Reshaping a nanobody against a FeoA-like protein

An arginine stood out on this site, a long, positively charged side chain among the leucines of a helix. Beside that helix ran a strand with backbone groups free to form hydrogen bonds. Both belonged to the target, a ferrous iron transporter FeoA-like domain-containing protein.

Target sequence: MKIPLSEVKKGETVKVNCVSCGFGLIKRLSSLGLYNGSDIKVIKNDSRGPLILKVLNSKIAIGRGQARKIIVEK

Starting nanobody: QVQLVESGGGLVQAGGSLRLSCAASGRTSIIYATGWFRQAQGKEREFVATIFSEGGDTYYTNSVKGRFTISRDDATNTVYLQMNSLKPEDTAIYYCAANLDPEFYIIDKASGYDYWGQGTQVTVSS

In silico complex, binder last:
């Protein structure tokens, strides 16, 4: 099931599936080490503030506006 | 524009405590996160802790969990790092850093932070 990253609940792990994402967003994701098929664990997703993700050994903050554009698969 | 000034460093014996302060000035309302990094002689700058302005969430590197506490005082625009149970391995220059970009950044890497202080030395003797 494909959903925006902004809708993934705390504690869930999903895969990046952003084939139709805009070129600029794909480039930004790759600069963070995120490619289609990458696993992301959502550590924090409150109704306020950025989403906090765990990717391998790093923690990444992504603003909610950007998270709405990133498509992931459960 | 944001300016960051660290204070509170010094010499302390192993097992002791220090409290570092990071005072922010300028357009402090645009700060999204404030973090501490440290750099020991001959090593790369490494992440210690960060605190988010909104919500107050905190994140720590594993080697300091349970010993260090990051906190924030909104009234004075100051972020603190309380360092307890200090070890000789904690000896380093400690830098305060601020992230102003809410879109994308890596929390535990120096490249994720836009403004930096000059650093304060912490030396832990055995």
């Amino acid at each position: 099931m494909k959903i925006p990253l902004s809708e993934v609940k705390k504690g869930e792990t999903v895969k990046v599936n952003c084939v139709s994402c805009g070129f600029g967003l794909i480039k930004r994701l790759s600069s963070l080490g995120l490619y289609n098929g990458s696993d992301i664990k959502v550590i924090k997703n409150d109704s306020r503030g950025p989403l906090i993700l765990k990717v391998l050994n790093s923690k990444i903050a992504i603003g909610r506006g950007q998270a709405r554009k990133i498509i992931v698969e459960k | 524009q944001v300016q960051l000034v660290e204070s509170g460093g010094g010499l302390v014996q192993a097992g002791g405590s220090l409290r570092l302060s990071c005072a922010a000035s300028g357009r402090t309302s645009i700060i999204y996160a404030t973090g501490w990094f440290r750099q020991a002689q001959g090593k790369e700058r490494e992440f210690v802790a960060t605190i988010f302005s909104e919500g107050g969430d905190t994140y720590y590197t594993n080697s300091v969990k349970g010993r260090f506490t990051i906190s924030r005082d909104d009234a004075t625009n100051t972020v603190y790092l309380q360092m307890n149970s200090l070890k000789p391995e904690d000896t380093a220059i400690y830098y305060c850093a601020a992230n102003l970009d809410p879109e994308f950044y890596i929390i535990d890497k120096a490249s994720g932070y836009d403004y930096w202080g000059q650093g304060t030395q912490v030396t832990v003797s055995s």

Residues are numbered sequentially along each chain, without an antibody numbering scheme. Every structure here was computed, and every verdict on binding was a prediction from a modelled interface, not a measurement.

At the start, the nanobody's CDR3 loop made backbone hydrogen bonds with the target's K59, A61 and G63, while its E103 paired with that arginine, R28. From CDR2, F52 and Y59 rested against target I52. Each candidate was built on the baseline, the best design up to that point, and compared with it.

The first candidate carried I107D in CDR3 and was predicted to bind worse. The binder's isoleucine had lain against target I52, K59, I60 and A61, its backbone bonded to K59. The variant could not be placed reliably, so its contacts were unknown, but burying a charge on this largely nonpolar patch was probably costly. The starting design remained the baseline.

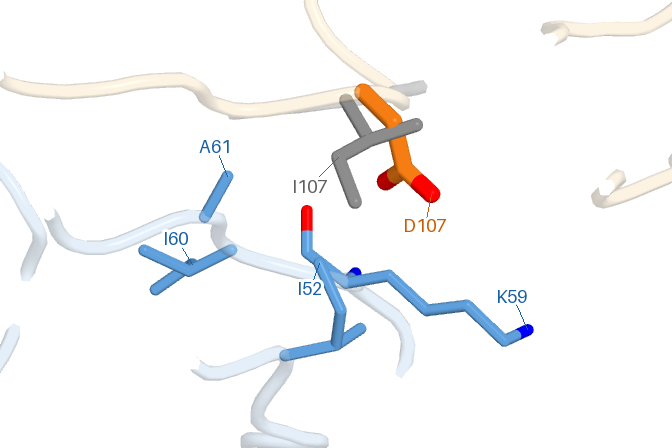
I107D overlaid on the earlier pose, with the old side chain gray, the new one orange, and target I52, K59, I60 and A61 blue. Dashes in these pictures mark polar contacts in a single prediction; only those that persist from model to model count as bonds in the text.

D57S, in CDR2, brought a large predicted gain. The aspartate had formed a salt bridge with target K44 but also sat near the negative charge of target D46. Serine only grazed that area, while the backbone of binder T58 gained a hydrogen bond to K44 and binder D108 settled against target K59. Relief from repulsion or crowding plausibly outweighed the lost salt bridge. This became the baseline.

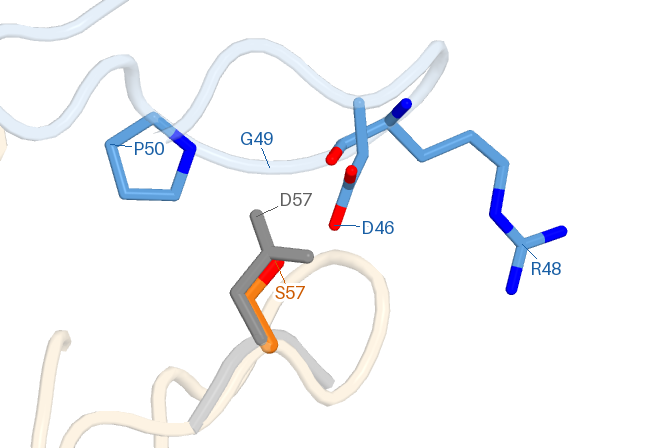
D57S, with the old binder laid onto the new pose, near target D46, R48, G49 and P50.

With E103G/F104I in CDR3, the modelled interface improved, and both mutations were kept. Glycine retained the backbone bond to target G63 but gave up the R28 salt bridge and the contacts with Q66. Isoleucine covered less of the target than phenylalanine had, touching R28, L32 and I62, though its backbone now bonded to R28. Elsewhere, binder E54 met target G49 and binder I106 met target L32. The loops may have seated better, but neither mutation could be credited alone.

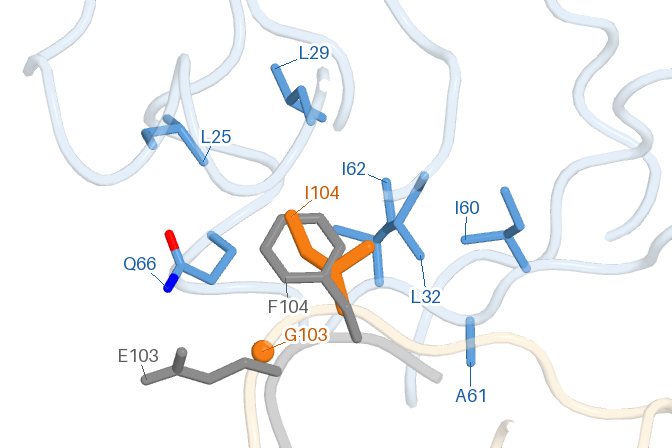
E103G/F104I among target L25, L29, L32, I62 and Q66.

The candidate Y59E/D108Y was expected to hurt badly and was dropped. In CDR2, Y59 had covered target I43, I52 and K59; glutamate kept I52 and made salt bridges with K44 and K59. In CDR3, the new tyrosine bonded to target S58 but lost aspartate's hold on the K59 backbone. Binder K65 also ended up near the similarly charged target K59. The new salt bridges apparently could not repay these costs.

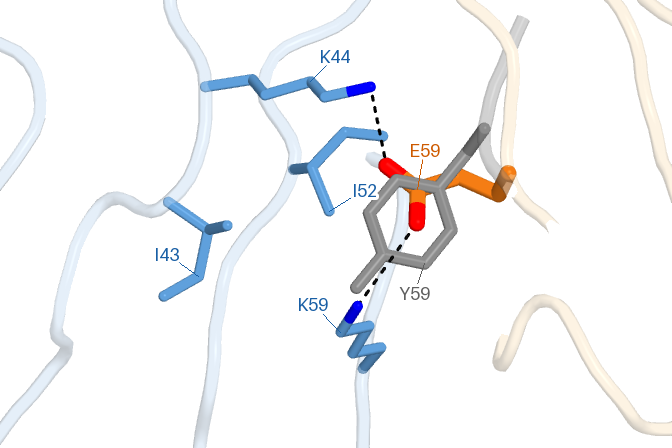
Y59E beside target I43, K44, I52 and K59.

F52Y/I104L produced a predicted loss, leaving the baseline in place. Tyrosine in CDR2 met the same target residues as phenylalanine: P50, I52 and A61. Leucine in CDR3 added target L29 and I60 but lacked the backbone bond to R28, and binder D108 slipped off target S58. Those losses may have mattered, as may the added hydroxyl on a nonpolar patch.

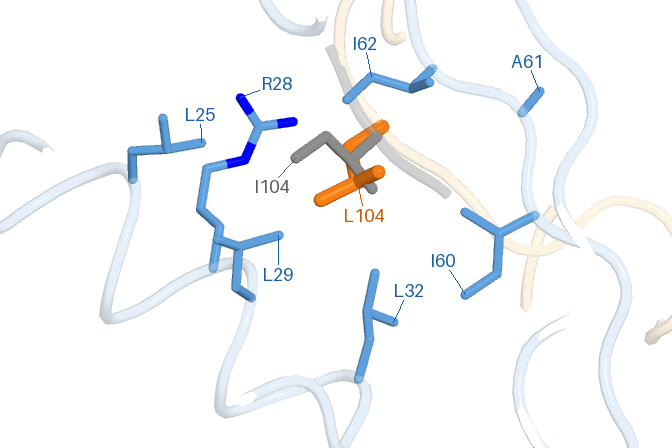
I104L with target R28, L29, L32, I60 and I62.

Under D108S alone, the modelled interface deteriorated. The CDR3 aspartate had leaned on target S58 and K59 and hydrogen-bonded to the K59 backbone, whereas serine scarcely reached K59. A longer, negatively charged side chain seemed the better partner for this lysine and its backbone, and D108 stayed.

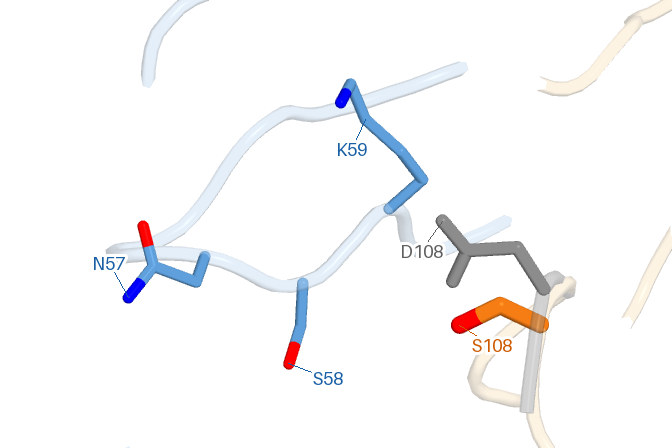
D108S next to target N57, S58 and K59.

S57K was predicted to bind worse and was set aside. Where the CDR2 serine had only skimmed the target, lysine pressed against K44, D46 and I52 and formed a salt bridge with D46. The added contacts did not explain the loss, though confining a long, charged side chain near target K44 might have cost more than it returned.

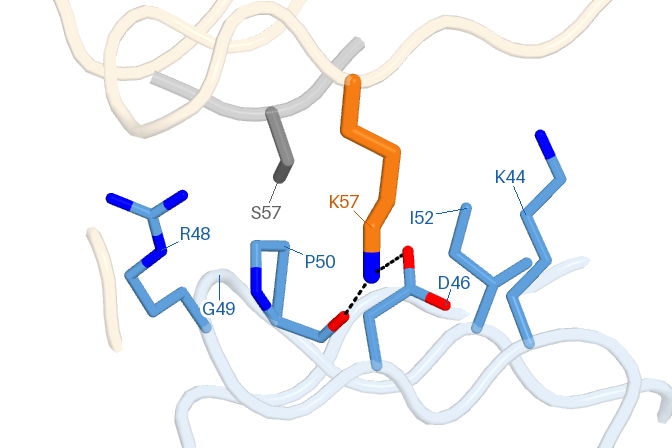
S57K with target K44, D46, R48, G49, P50 and I52.

The neighbouring CDR3 mutations Y105W/I106L were expected to hurt. Tryptophan, like tyrosine, touched target A61 and bonded to its backbone, and leucine added target I60 to the existing L32 contact. However, binder I107 lost I60, and binder E54 lost target G49. The new shapes perhaps displaced other parts of the binder, and neither was kept.

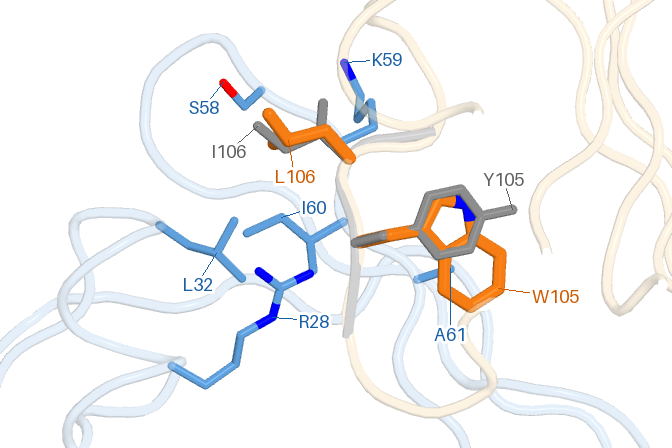
Y105W/I106L near target R28, L32, K59, I60 and A61.

E54L/D101S left predicted binding about the same, so the baseline stood. In CDR2, leucine drew back from target G49 and P50, where glutamate had rested. In CDR3, serine lost aspartate's salt bridge to target R28 and found no lasting partner. Binder I107 left target I60, while binder K109 gained a bond to the backbone of target N57, a possible compensation.

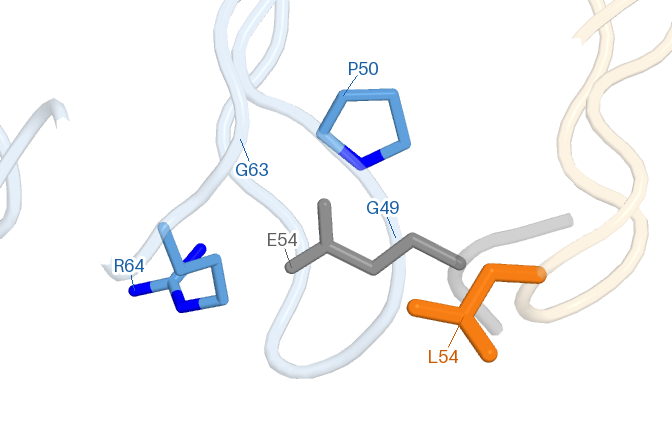
E54L beside target G49, P50, G63 and R64.

For the CDR2 pair F52W/Y59G, the result was a large predicted loss. Tryptophan kept phenylalanine's contacts with target P50, I52 and A61, but glycine abandoned tyrosine's with I43, I52 and K59. Binder D108 also stopped nestling against target S58 and K59. The missing ring at binder position 59 was the likelier cause, although it was not tested alone. The candidate was discarded.

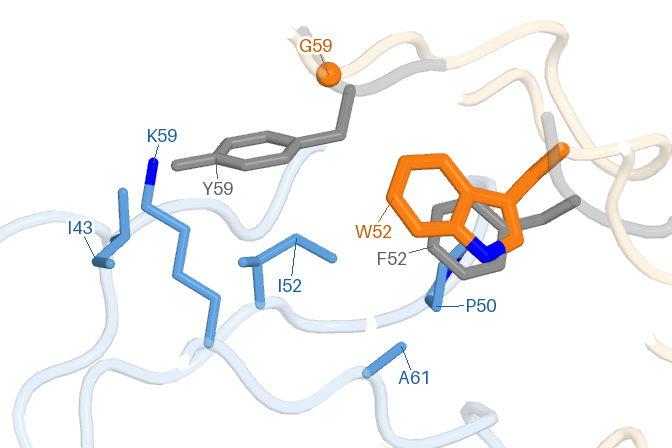
F52W/Y59G with target I43, P50, I52, K59 and A61.

T34M/I107V was expected to help and became the baseline. Position 34, in CDR1, had no persistent target contact before or after. Valine in CDR3 kept the backbone bond and contact with target K59 but shed I52, I60 and A61, while binder K109 bonded to the backbone of target N57. Beyond that added bond, the contacts offered little explanation.

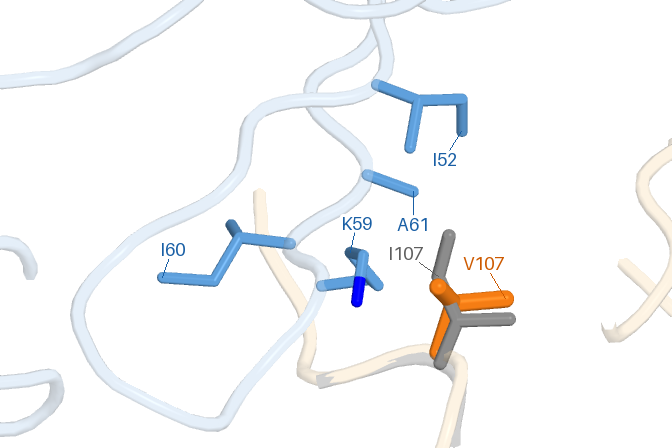
I107V against target I52, K59, I60 and A61.

The candidate with I104M/Y105M in CDR3 was predicted to bind better, and both mutations were carried forward. M104 lost the backbone bond to target R28 but reached L25 and L29 while still touching R28, L32, I62 and Q66. M105 kept the backbone bond to target A61 without tyrosine's packing there, and binder V107 picked up target I60 and A61. Flexible methionines may have let the loop fit both helix and strand, though their shares could not be separated.

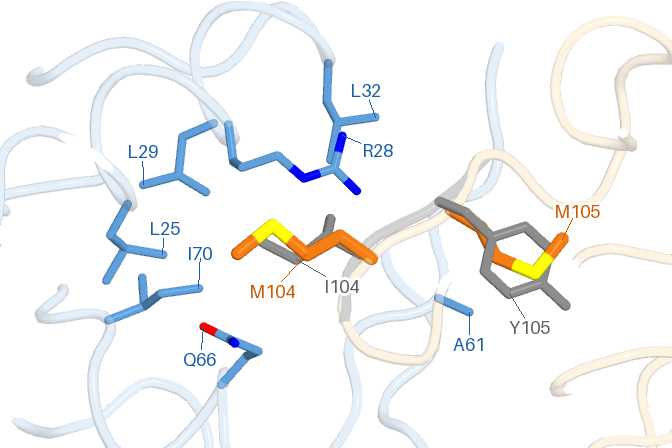
I104M/Y105M among target L25, R28, L29, L32, A61 and Q66.

With I106R/D108F in CDR3, the modelled interface deteriorated sharply. Arginine kept isoleucine's contact with target L32 and bonded to the S31 backbone. Phenylalanine still touched target K59 but forfeited aspartate's salt bridge and hydrogen bond there, along with the S58 contact. Binder K109 lost its bond to target N57, although binder Y32 gained one to target G63. Losing the aspartate probably contributed, given the D108S result, and the baseline held.

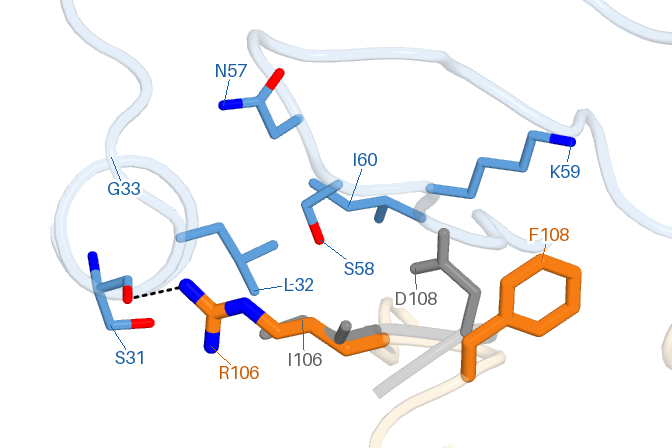
I106R/D108F near target S31, L32, N57, S58 and K59.

Y32W/V107M made no appreciable difference to predicted binding and was not adopted. In CDR1, tyrosine had only brushed target P50 and G63, whereas tryptophan lay across P50, A61, I62 and G63. Methionine in CDR3 stayed bonded to target K59 but traded I60 and A61 for I52. The two effects may have cancelled, or both may have been small.

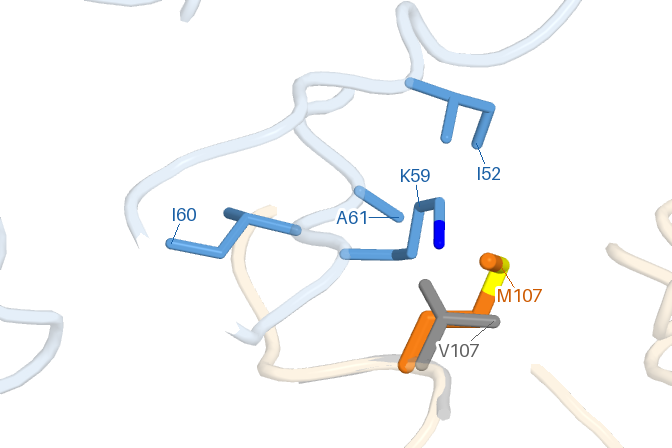
V107M beside target I52, K59, I60 and A61.

After G55E/Y59W in CDR2, the modelled interface was about as good as before, and the baseline was retained. Glutamate reached target R48 and G49, which glycine had hardly met, and formed a salt bridge with R48. Tryptophan kept target I43 and I52 while exchanging K59 for K44. Another aromatic ring thus seemed acceptable at binder position 59, at least in this pairing.

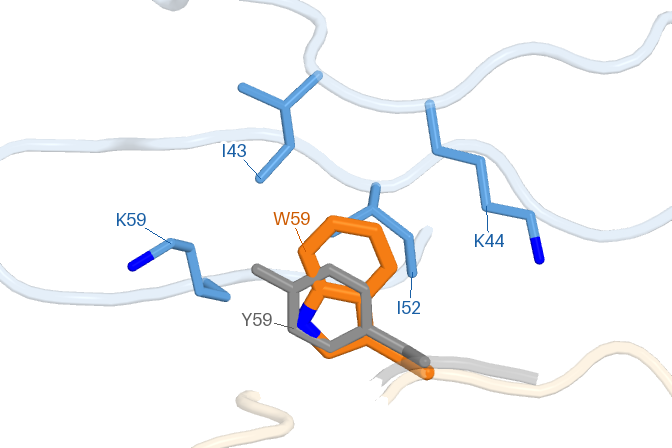
Y59W with target I43, K44, I52 and K59.

Y32S/S57K gave a predicted loss and was not kept. Serine in CDR1 lost tyrosine's faint contact with target P50 and G63. Lysine in CDR2 again replaced a light touch with a salt bridge to target D46, this time lying against R48, G49 and P50. Since S57K alone had also been expected to hurt, it was a plausible contributor.

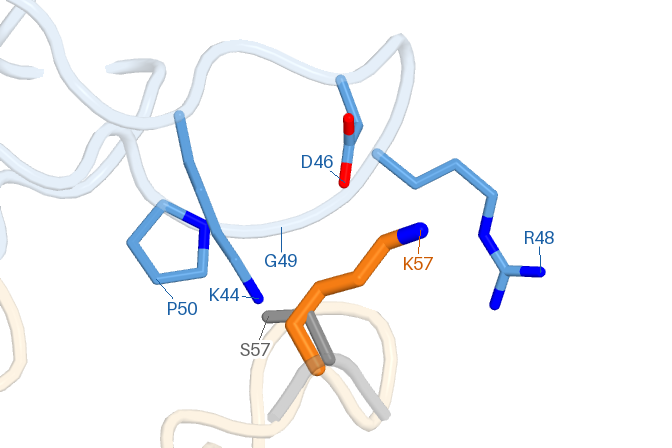
S57K near target K44, D46, R48, G49 and P50.

The best design overall came from the I104M/Y105M candidate. It carried T34M/D57S/E103G/F104M/Y105M/I107V relative to the start and was predicted to bind far better, with a confidently modelled interface.

Final nanobody: QVQLVESGGGLVQAGGSLRLSCAASGRTSIIYAMGWFRQAQGKEREFVATIFSEGGSTYYTNSVKGRFTISRDDATNTVYLQMNSLKPEDTAIYYCAANLDPGMMIVDKASGYDYWGQGTQVTVSS

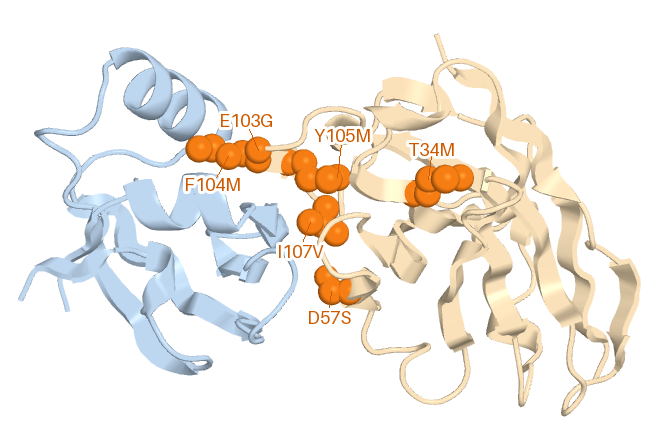
The final complex, with the target pale blue, the binder pale orange and the side chains that differ from the start as orange spheres.

For this target, the predictions favored a CDR3 running along the exposed strand, with the backbones of binder positions 103, 105 and 107 bonded to target G63, A61 and K59. They favored nonpolar side chains along it: methionine at 104 among the helix leucines, isoleucine at 106 on target L32, and valine at 107 on the strand. Several of these choices, like G103 and M105, arrived in pairs, so their individual worth remained uncertain. Aspartate at binder 108, holding target K59, had more direct support.

In CDR2, the predictions favored phenylalanine at 52 over target P50, I52 and A61, an aromatic ring at 59 over target I43 and I52, and a small, neutral serine at 57. They disfavored either charge tried at binder 57, aspartate at 107, and candidates that removed D108 or the ring at 59. An extra salt bridge was a poor guide here, and the large predicted gain from D57S came while giving one up.